# Nanobody design review: a halobacterial toxin-antitoxin repressor

The target is the cytotoxic translational repressor of a toxin-antitoxin stability system from Halobacteria.

Target sequence: MGHNIELTETLVASLEQLEKQDAKRILNKLEDIEDFPEHFLDRLKNHPGYKLRVGDFRVLVDWDKGEQILYAIDVFERKKEYRELGKYREVWGSWRDD

Starting nanobody (VHH): QLQLVESGGGLVQAGGSMRLSCAASGSIGFNPMGWHRQAPGKQRELVAAISVFGTDYDDSVKGRFTISRDNTKNTVYLQMNSLKVEDTAVYYCARLSYTGTRADYWGQGTQVTVSS

Here is the predicted structure of the unmutated complex.
């Protein structure tokens, strides 16, 4: 049984700023991992989230294992990872329903 | 479970217009949404889709049908103009995967009958 993928508004806004080809590659990869997310997601150090590598991009993921939902939170270039992760410390999980 | 309920179908004369609605019981998020149709004895086919990248249409309806969505109402629409007898089918709303390659949720369908 696979996971559901949910995009946040922030991820969609970031995808809209990318070249269409890159945005499509990111969505394809997210769909590809639905059945075996543990093979593709790396746990972040000192952060509750996970990352998915897609070429030079990193997708920030909140993996709700209990509900089997992968929340795709944001996407950024790998070299900006540390700076971008700081944005989410105080709002982590706010995208979950409830 | 997300539920999709189509409405707005019925009988219409060729050349006429009709608008279909698809109400979702919960959030449709940023998933692509599609209208599909199935004529008697034929397979269900995608008619129109709307996603974050825009809209896409089957060639047989391009210029006559318009898909739109209202996120505040969790509703998707299909405006059908210049209807032809060949448009007669059961029309289904679907929530699609993010690549658009599969449908994860289907409505029960609404009949559209175009008479000459």
């Amino acid at each position: 049984m696979g996971h559901n993928i949910e995009l946040t508004e922030t991820l969609v806004a970031s995808l809209e700023q990318l070249e269409k080809q890159d945005a499509k590659r990111i969505l394809n990869k997210l769909e590809d991992i639905e059945d075996f997310p543990e093979h593709f997601l790396d746990r972040l150090k000192n952060h509750p989230g996970y990352k998915l590598r897609v070429g030079d991009f990193r997708v920030l993921v909140d993996w709700d294992k209990g509900e089997q939902i992968l929340y795709a939170i944001d996407v950024f270039e790998r070299k900006k990872e540390y700076r971008e992760l700081g944005k989410y410390r105080e709002v982590w999980g706010s995208w979950r329903d409830d | 479970q997300l539920q999709l309920v189509e409405s707005g179908g019925g009988l219409v004369q060729a050349g006429g217009s009709m608008r279909l609605s698809c109400a979702a019981s919960g959030s449709i998020g940023f998933n692509p949404m599609g209208w599909h149709r199935q004529a008697p004895g034929k397979q269900r086919e995608l008619v129109a889709a709307i996603s974050v990248f825009g809209t896409d249409y089957d060639d047989s309806v391009k210029g006559r049908f318009t898909i739109s969505r209202d996120n505040t109402k969790n509703t998707v629409y299909l405006q059908m103009n210049s209807l032809k007898v060949e448009d007669t089918a059961v029309y289904y709303c679907a929530r699609l995967s993010y690549t658009g390659t599969r449908a994860d949720y289907w409505g029960q369908g609404t009949q559209v009958t175009v008479s000459s």

Residues are numbered sequentially along each chain, not by an antibody scheme. Every structure and every effect on binding here is computed rather than measured.

The site spans a target strand (N4 to L7), the loop residue T8, and helical residues between E9 and E34. In the starting binder, F30 of CDR1 lies against target L7, E9 and V12, and F53 of CDR2 covers target K20, A23, K24 and L27. In CDR3, Y98 meets the strand, S97 and T99 hydrogen-bond to target E31, and R102 forms salt bridges with target E31 and E34. Each mutant is compared with its parent, the best design up to that point.

## 1. F53->L

The binder with F53->L should bind the target more avidly than the parent. Leucine keeps the phenylalanine's contacts with target K24 and L27, drops the packing against K20 and A23, and adds a backbone hydrogen bond to K20. The smaller side chain may let CDR2 settle closer to the helix. The substitution is carried forward.

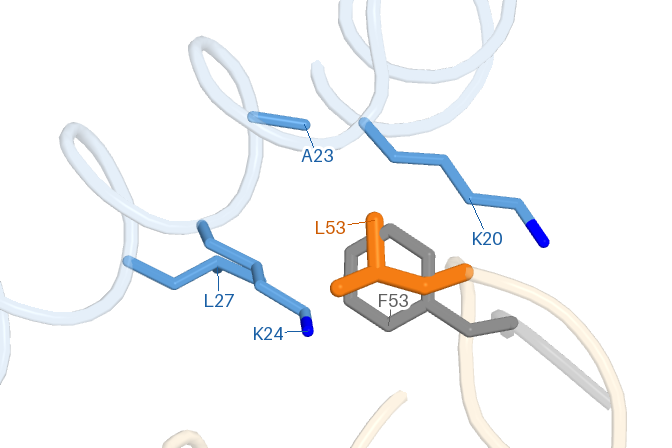
F53->L, with the old side chain in gray, the new one in orange, and target K20, A23, K24 and L27 in blue. Throughout, dashed lines are the polar contacts of just the one model drawn; the text goes by what most predictions agree on, which may be fewer bonds.

## 2. L53->M

The L53->M mutant's engagement with the target likely fades. Methionine touches target K20, A23 and L27, but loses the K24 contact and the backbone hydrogen bond to K20. Hydrophobicity alone seems insufficient, and leucine's compact, branched shape may fit better than a flexible chain. L53 stays.

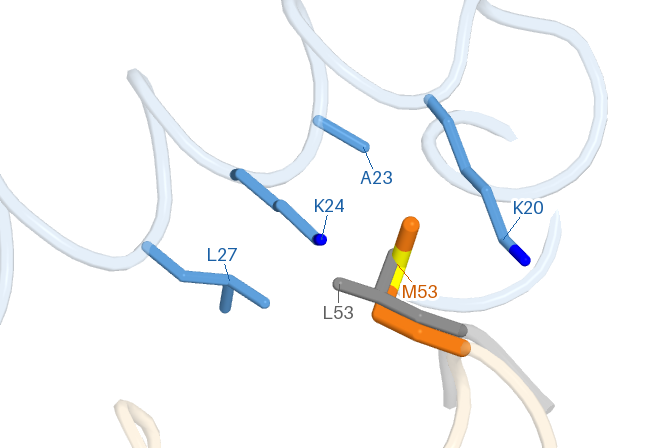
L53->M beside target K20, A23, K24 and L27.

## 3. Y98->W

Next to the parent, the Y98->W mutant is predicted to bind worse. The parent's tyrosine rests on target I5 and L7, hydrogen-bonds to the I5 backbone, and bonds to E31 through its own backbone. Tryptophan touches all of these residues but makes neither bond, and its larger ring apparently cannot compensate. Y98 is retained.

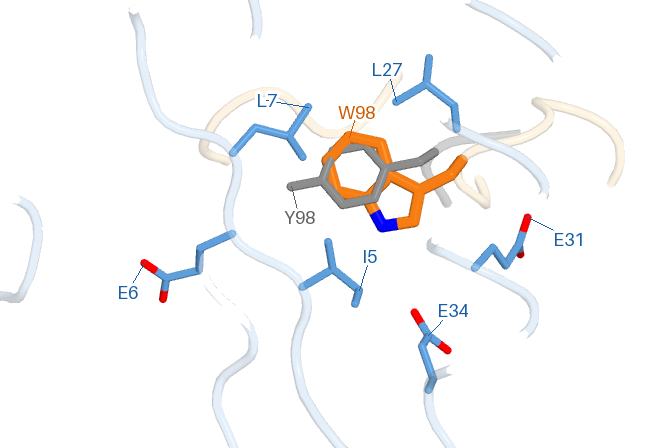
Y98->W among target I5, E6, L7, L27, E31 and E34.

## 4. T101->Y

With T101->Y in place, the binder is expected to bind about as before. This CDR3 threonine only grazes target E31, and tyrosine finds no lasting contact.

Nearby, binder Y98 gains packing against target E31, while binder T99 trades its packing there for contact with target L27 and a hydrogen bond to N28. Target E31 also loses its hydrogen bond from binder S97 and its salt bridge with R102. These gains and losses may cancel. The parent keeps T101.

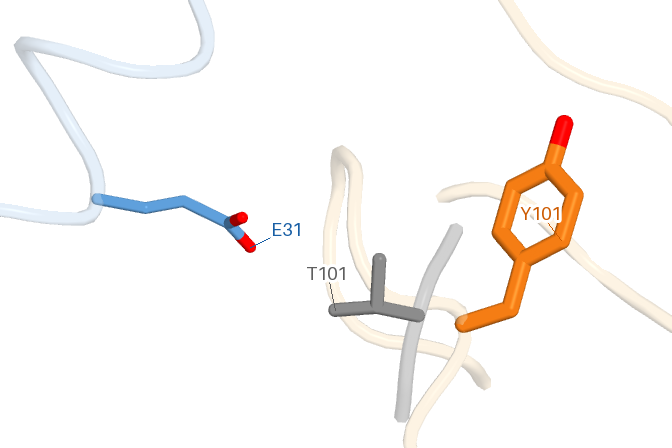
T101->Y near target E31.

## 5. Y98->F

The binder with Y98->F should bind less avidly than the parent. Phenylalanine preserves the packing against target I5 and L7 and the backbone bond to E31, but has no hydroxyl to offer the I5 backbone. Binder S97 also loses its hydrogen bond to target E31. The hydroxyl therefore appears useful, perhaps partly by positioning the loop. Y98 stays.

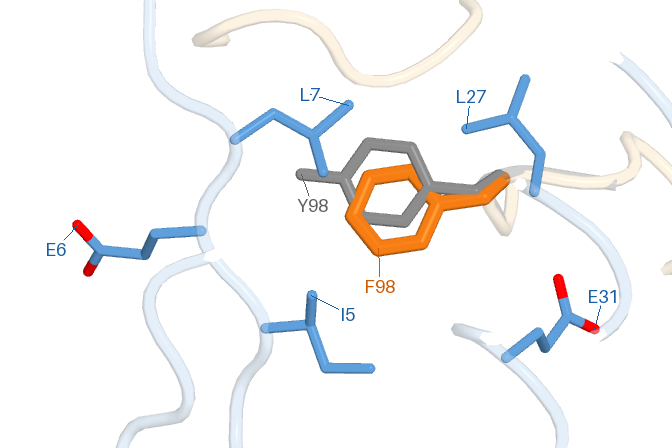
Y98->F with target I5, E6, L7, L27 and E31.

## 6. S97->R

Engagement with the target likely weakens in the S97->R mutant. Serine's hydrogen bond to target E31 gives way to a salt bridge with E34, while binder R102 loses its bridges to both glutamates. The new arginine seems to compete with the existing one, so extra positive charge does not help even beside an acidic patch. S97 is retained.

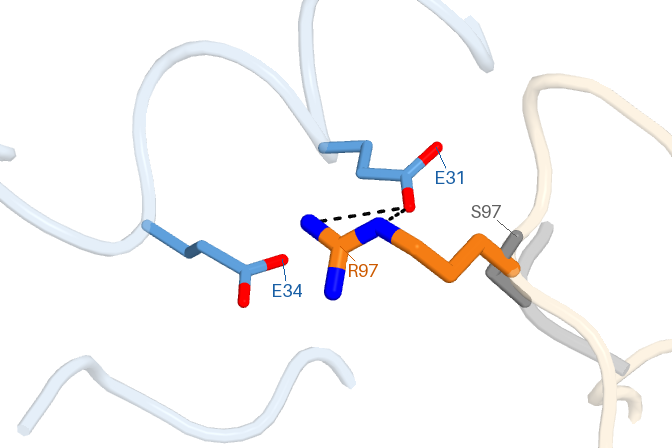
S97->R beside target E31 and E34.

## 7. L53->D

Compared with the parent, the L53->D mutant is predicted to bind far worse. Leucine lies against target K24 and L27 and bonds to K20, whereas the mutant cannot be placed reliably on the target, so its contacts are unknown. Despite the nearby lysines, a carboxylate probably suits the nonpolar surface around L27 poorly. L53 stays.

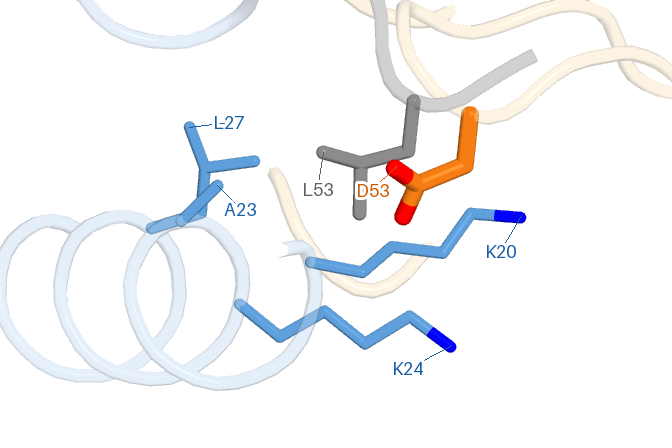
L53->D with target K20, A23, K24 and L27.

## 8. F30->N

Once F30->N is introduced, the binder is expected to hold the target much more loosely. In the parent, the phenylalanine ring spreads across target L7, T8, E9 and V12. Asparagine yields no trustworthy model of the complex, plausibly because a small polar amide cannot cover the leucine and valine. F30 is retained.

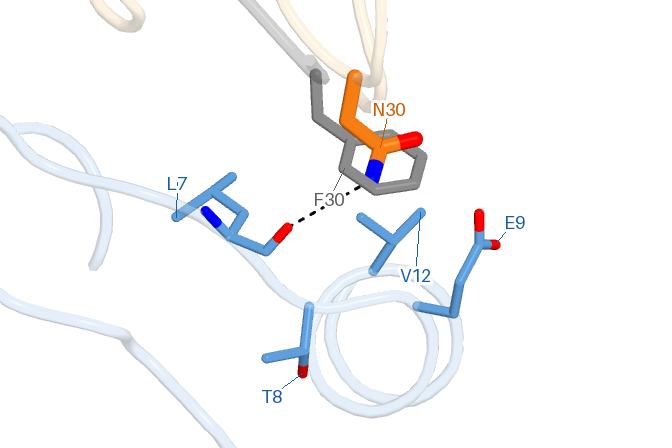
F30->N beside target L7, T8, E9 and V12.

## 9. T99->Y

The binder with T99->Y should bind far less avidly than the parent. Threonine sits against target N28 and E31 and hydrogen-bonds to E31 through both side chain and backbone. With tyrosine, the binding arrangement becomes uncertain. The ring may be too bulky for a position so near the helix. The parent is unchanged.

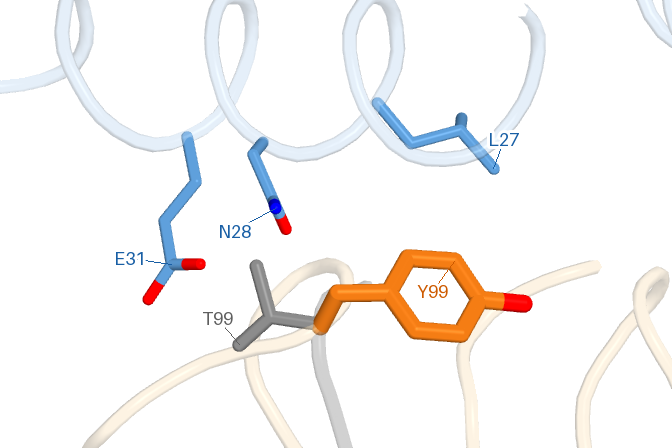
T99->Y near target L27, N28 and E31.

## 10. F30->T

The F30->T mutant's engagement with the target likely falls sharply. No dependable structure emerges to show what replaces the ring's contacts with target L7, T8, E9 and V12. Together with the asparagine result, this suggests that the patch needs a large nonpolar surface, more than threonine's methyl group supplies. F30 stays.

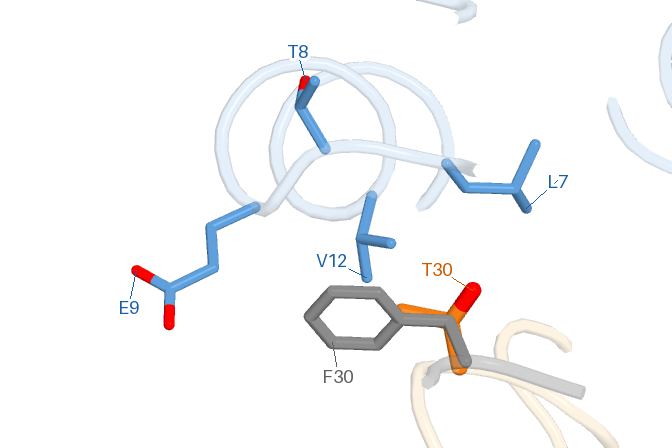
F30->T with target L7, T8, E9 and V12.

## 11. T99->S

Next to the parent, the T99->S mutant is predicted to bind better. Serine keeps the side-chain and backbone hydrogen bonds to target E31 while shedding threonine's packing against N28 and E31. Binder Y98 now also reaches target L27. Removing the methyl group may let CDR3 seat more comfortably without sacrificing the hydroxyl. The substitution is carried forward alongside L53.

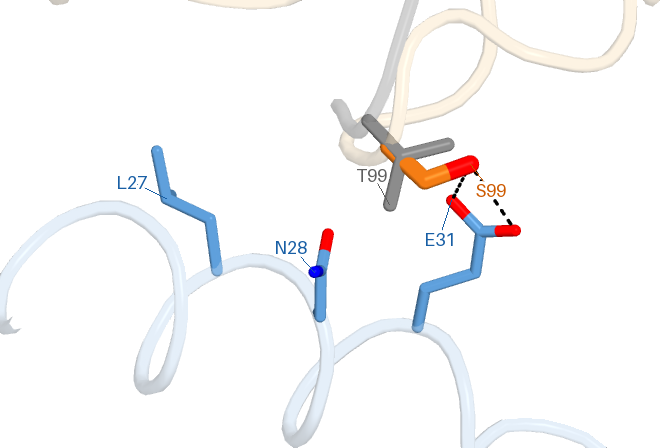
T99->S beside target L27, N28 and E31.

## 12. N31->Y

With N31->Y in place, the binder is expected to bind more tightly. This CDR1 asparagine has no stable contact with the target. Tyrosine hydrogen-bonds to target N4 and the I5 backbone, and lies against I5. Elsewhere, binder V52 gains contact with target L27, and binder S97 with target E31. The longer side chain probably helps by spanning a gap to the strand. Y31 joins L53 and S99 in the parent.

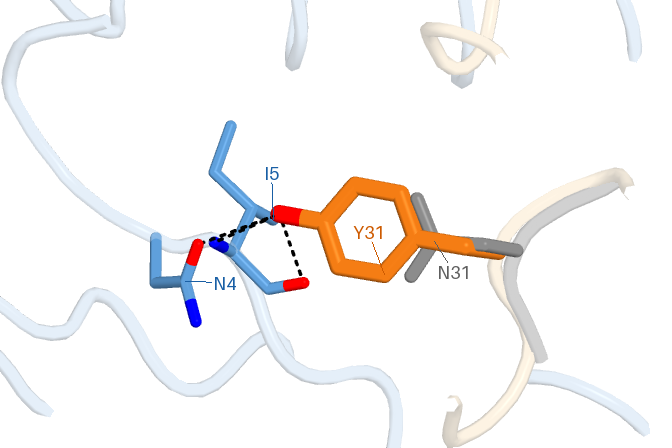
N31->Y next to target N4 and I5.

## 13. Y98->N

The binder with Y98->N should bind much less avidly than the parent. Asparagine preserves the hydrogen bonds to the target's I5 backbone and E31, but loses the ring's packing against I5, L7 and L27. Binder Y31, V52 and S97 also lose packing against target I5, L27 and E31, respectively.

New contacts from binder F30 to target T8 and from binder S99 to target E31 do not appear to compensate. Hydrogen bonding at this position seems to need the ring's support. Y98 is retained.

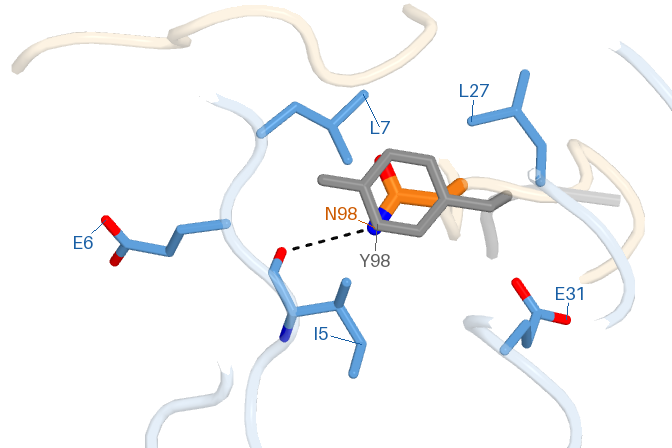
Y98->N among target I5, E6, L7, L27 and E31.

## 14. S99->Y

Engagement likely drops steeply in the S99->Y mutant. Tyrosine touches target N28 and keeps the backbone bond to E31, but the side-chain bond to E31 disappears, as does binder S97's packing there. As with T99->Y, the probable cause is a bulky ring where a short hydroxyl-bearing side chain fits. S99 stays.

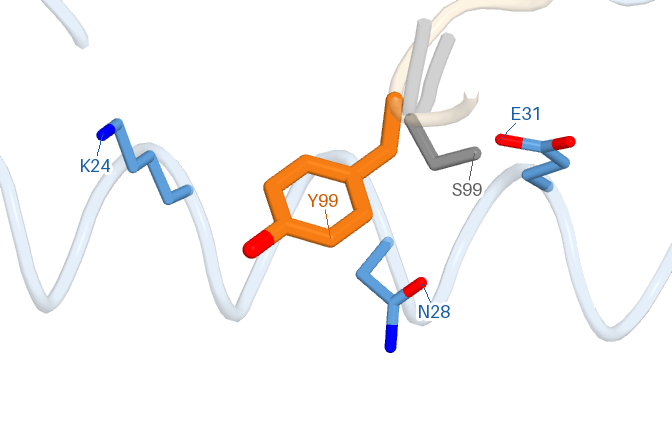
S99->Y with target K24, N28 and E31.

## 15. Y98->A

Against the parent, the Y98->A mutant is predicted to bind far worse. Alanine still touches target I5 and keeps its backbone bond to E31, but loses L7, L27 and the hydrogen bond to the I5 backbone. Binder V52 and S97 lose their packing against target L27 and E31, respectively.

Binder S99 gains packing against target N28 and E31, and binder T101 gains a hydrogen bond to that glutamate. These contacts apparently cannot replace the ring. Y98 stays.

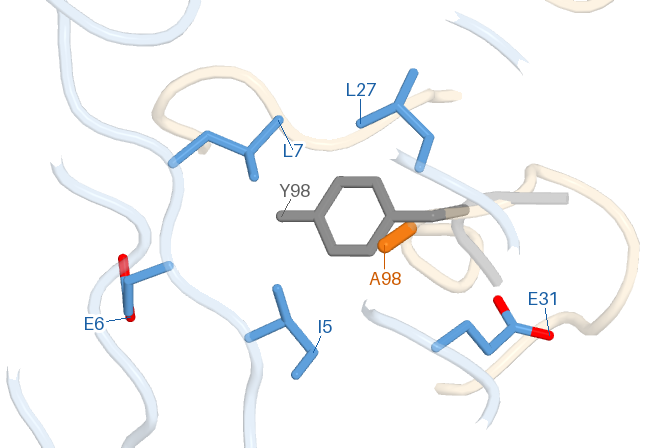
Y98->A beside target I5, E6, L7, L27 and E31.

## 16. S97->E

Once S97->E is introduced, the binder is expected to bind far more loosely. Glutamate still touches target E31, but presents a like charge where serine offers a hydrogen bond. Target E31 also loses its hydrogen bonds with binder S99 and its salt bridge with binder R102. Repulsion probably disrupts this polar network. S97 is retained.

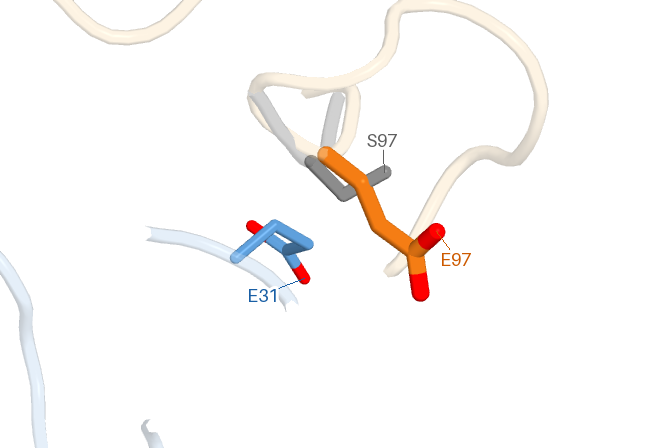
S97->E next to target E31.

## The best design and what the target wants

The highest-ranked design carries F53->L, T99->S and N31->Y. It is predicted to bind far better than the start, and its interface is modelled with confidence.

Final sequence: QLQLVESGGGLVQAGGSMRLSCAASGSIGFYPMGWHRQAPGKQRELVAAISVLGTDYDDSVKGRFTISRDNTKNTVYLQMNSLKVEDTAVYYCARLSYSGTRADYWGQGTQVTVSS

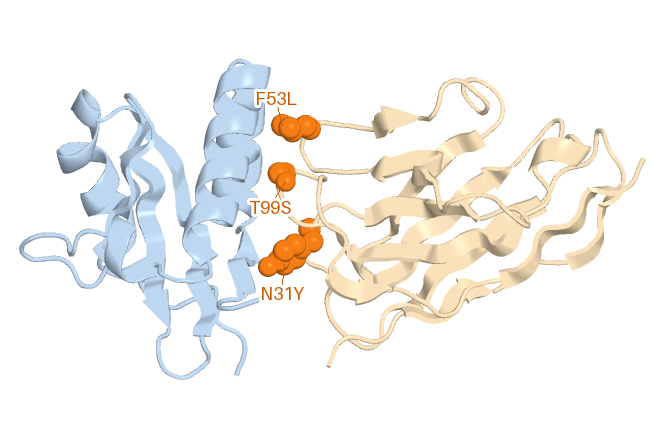
The whole final complex, with the target in pale blue, the binder in pale orange, and side chains that differ from the start as orange spheres.

Around the target strand, the predictions favor aromatic side chains. Binder F30 covers target L7, E9 and V12, and binder Y31 reaches target N4 and I5. Binder Y98 links the strand to the helix and appears to need both its ring and its hydroxyl, with loss of the ring costing more.

Around target L27, they favor compact aliphatic residues. Leucine is the best of those tried at binder position 53, and the neighboring V52 adds contacts with target V12 and L27, though it is never varied.

At target E31 and E34, they favor serines at binder positions 97 and 99, which hydrogen-bond to E31, with the R102 salt bridges left intact. Binder position 101 looks peripheral, on the evidence of a single substitution.

In the binder, the predictions argue against small polar residues at 30, acidic residues at 53 or 97, a competing arginine at 97, replacement of the tyrosine at 98, and a bulky ring at 99.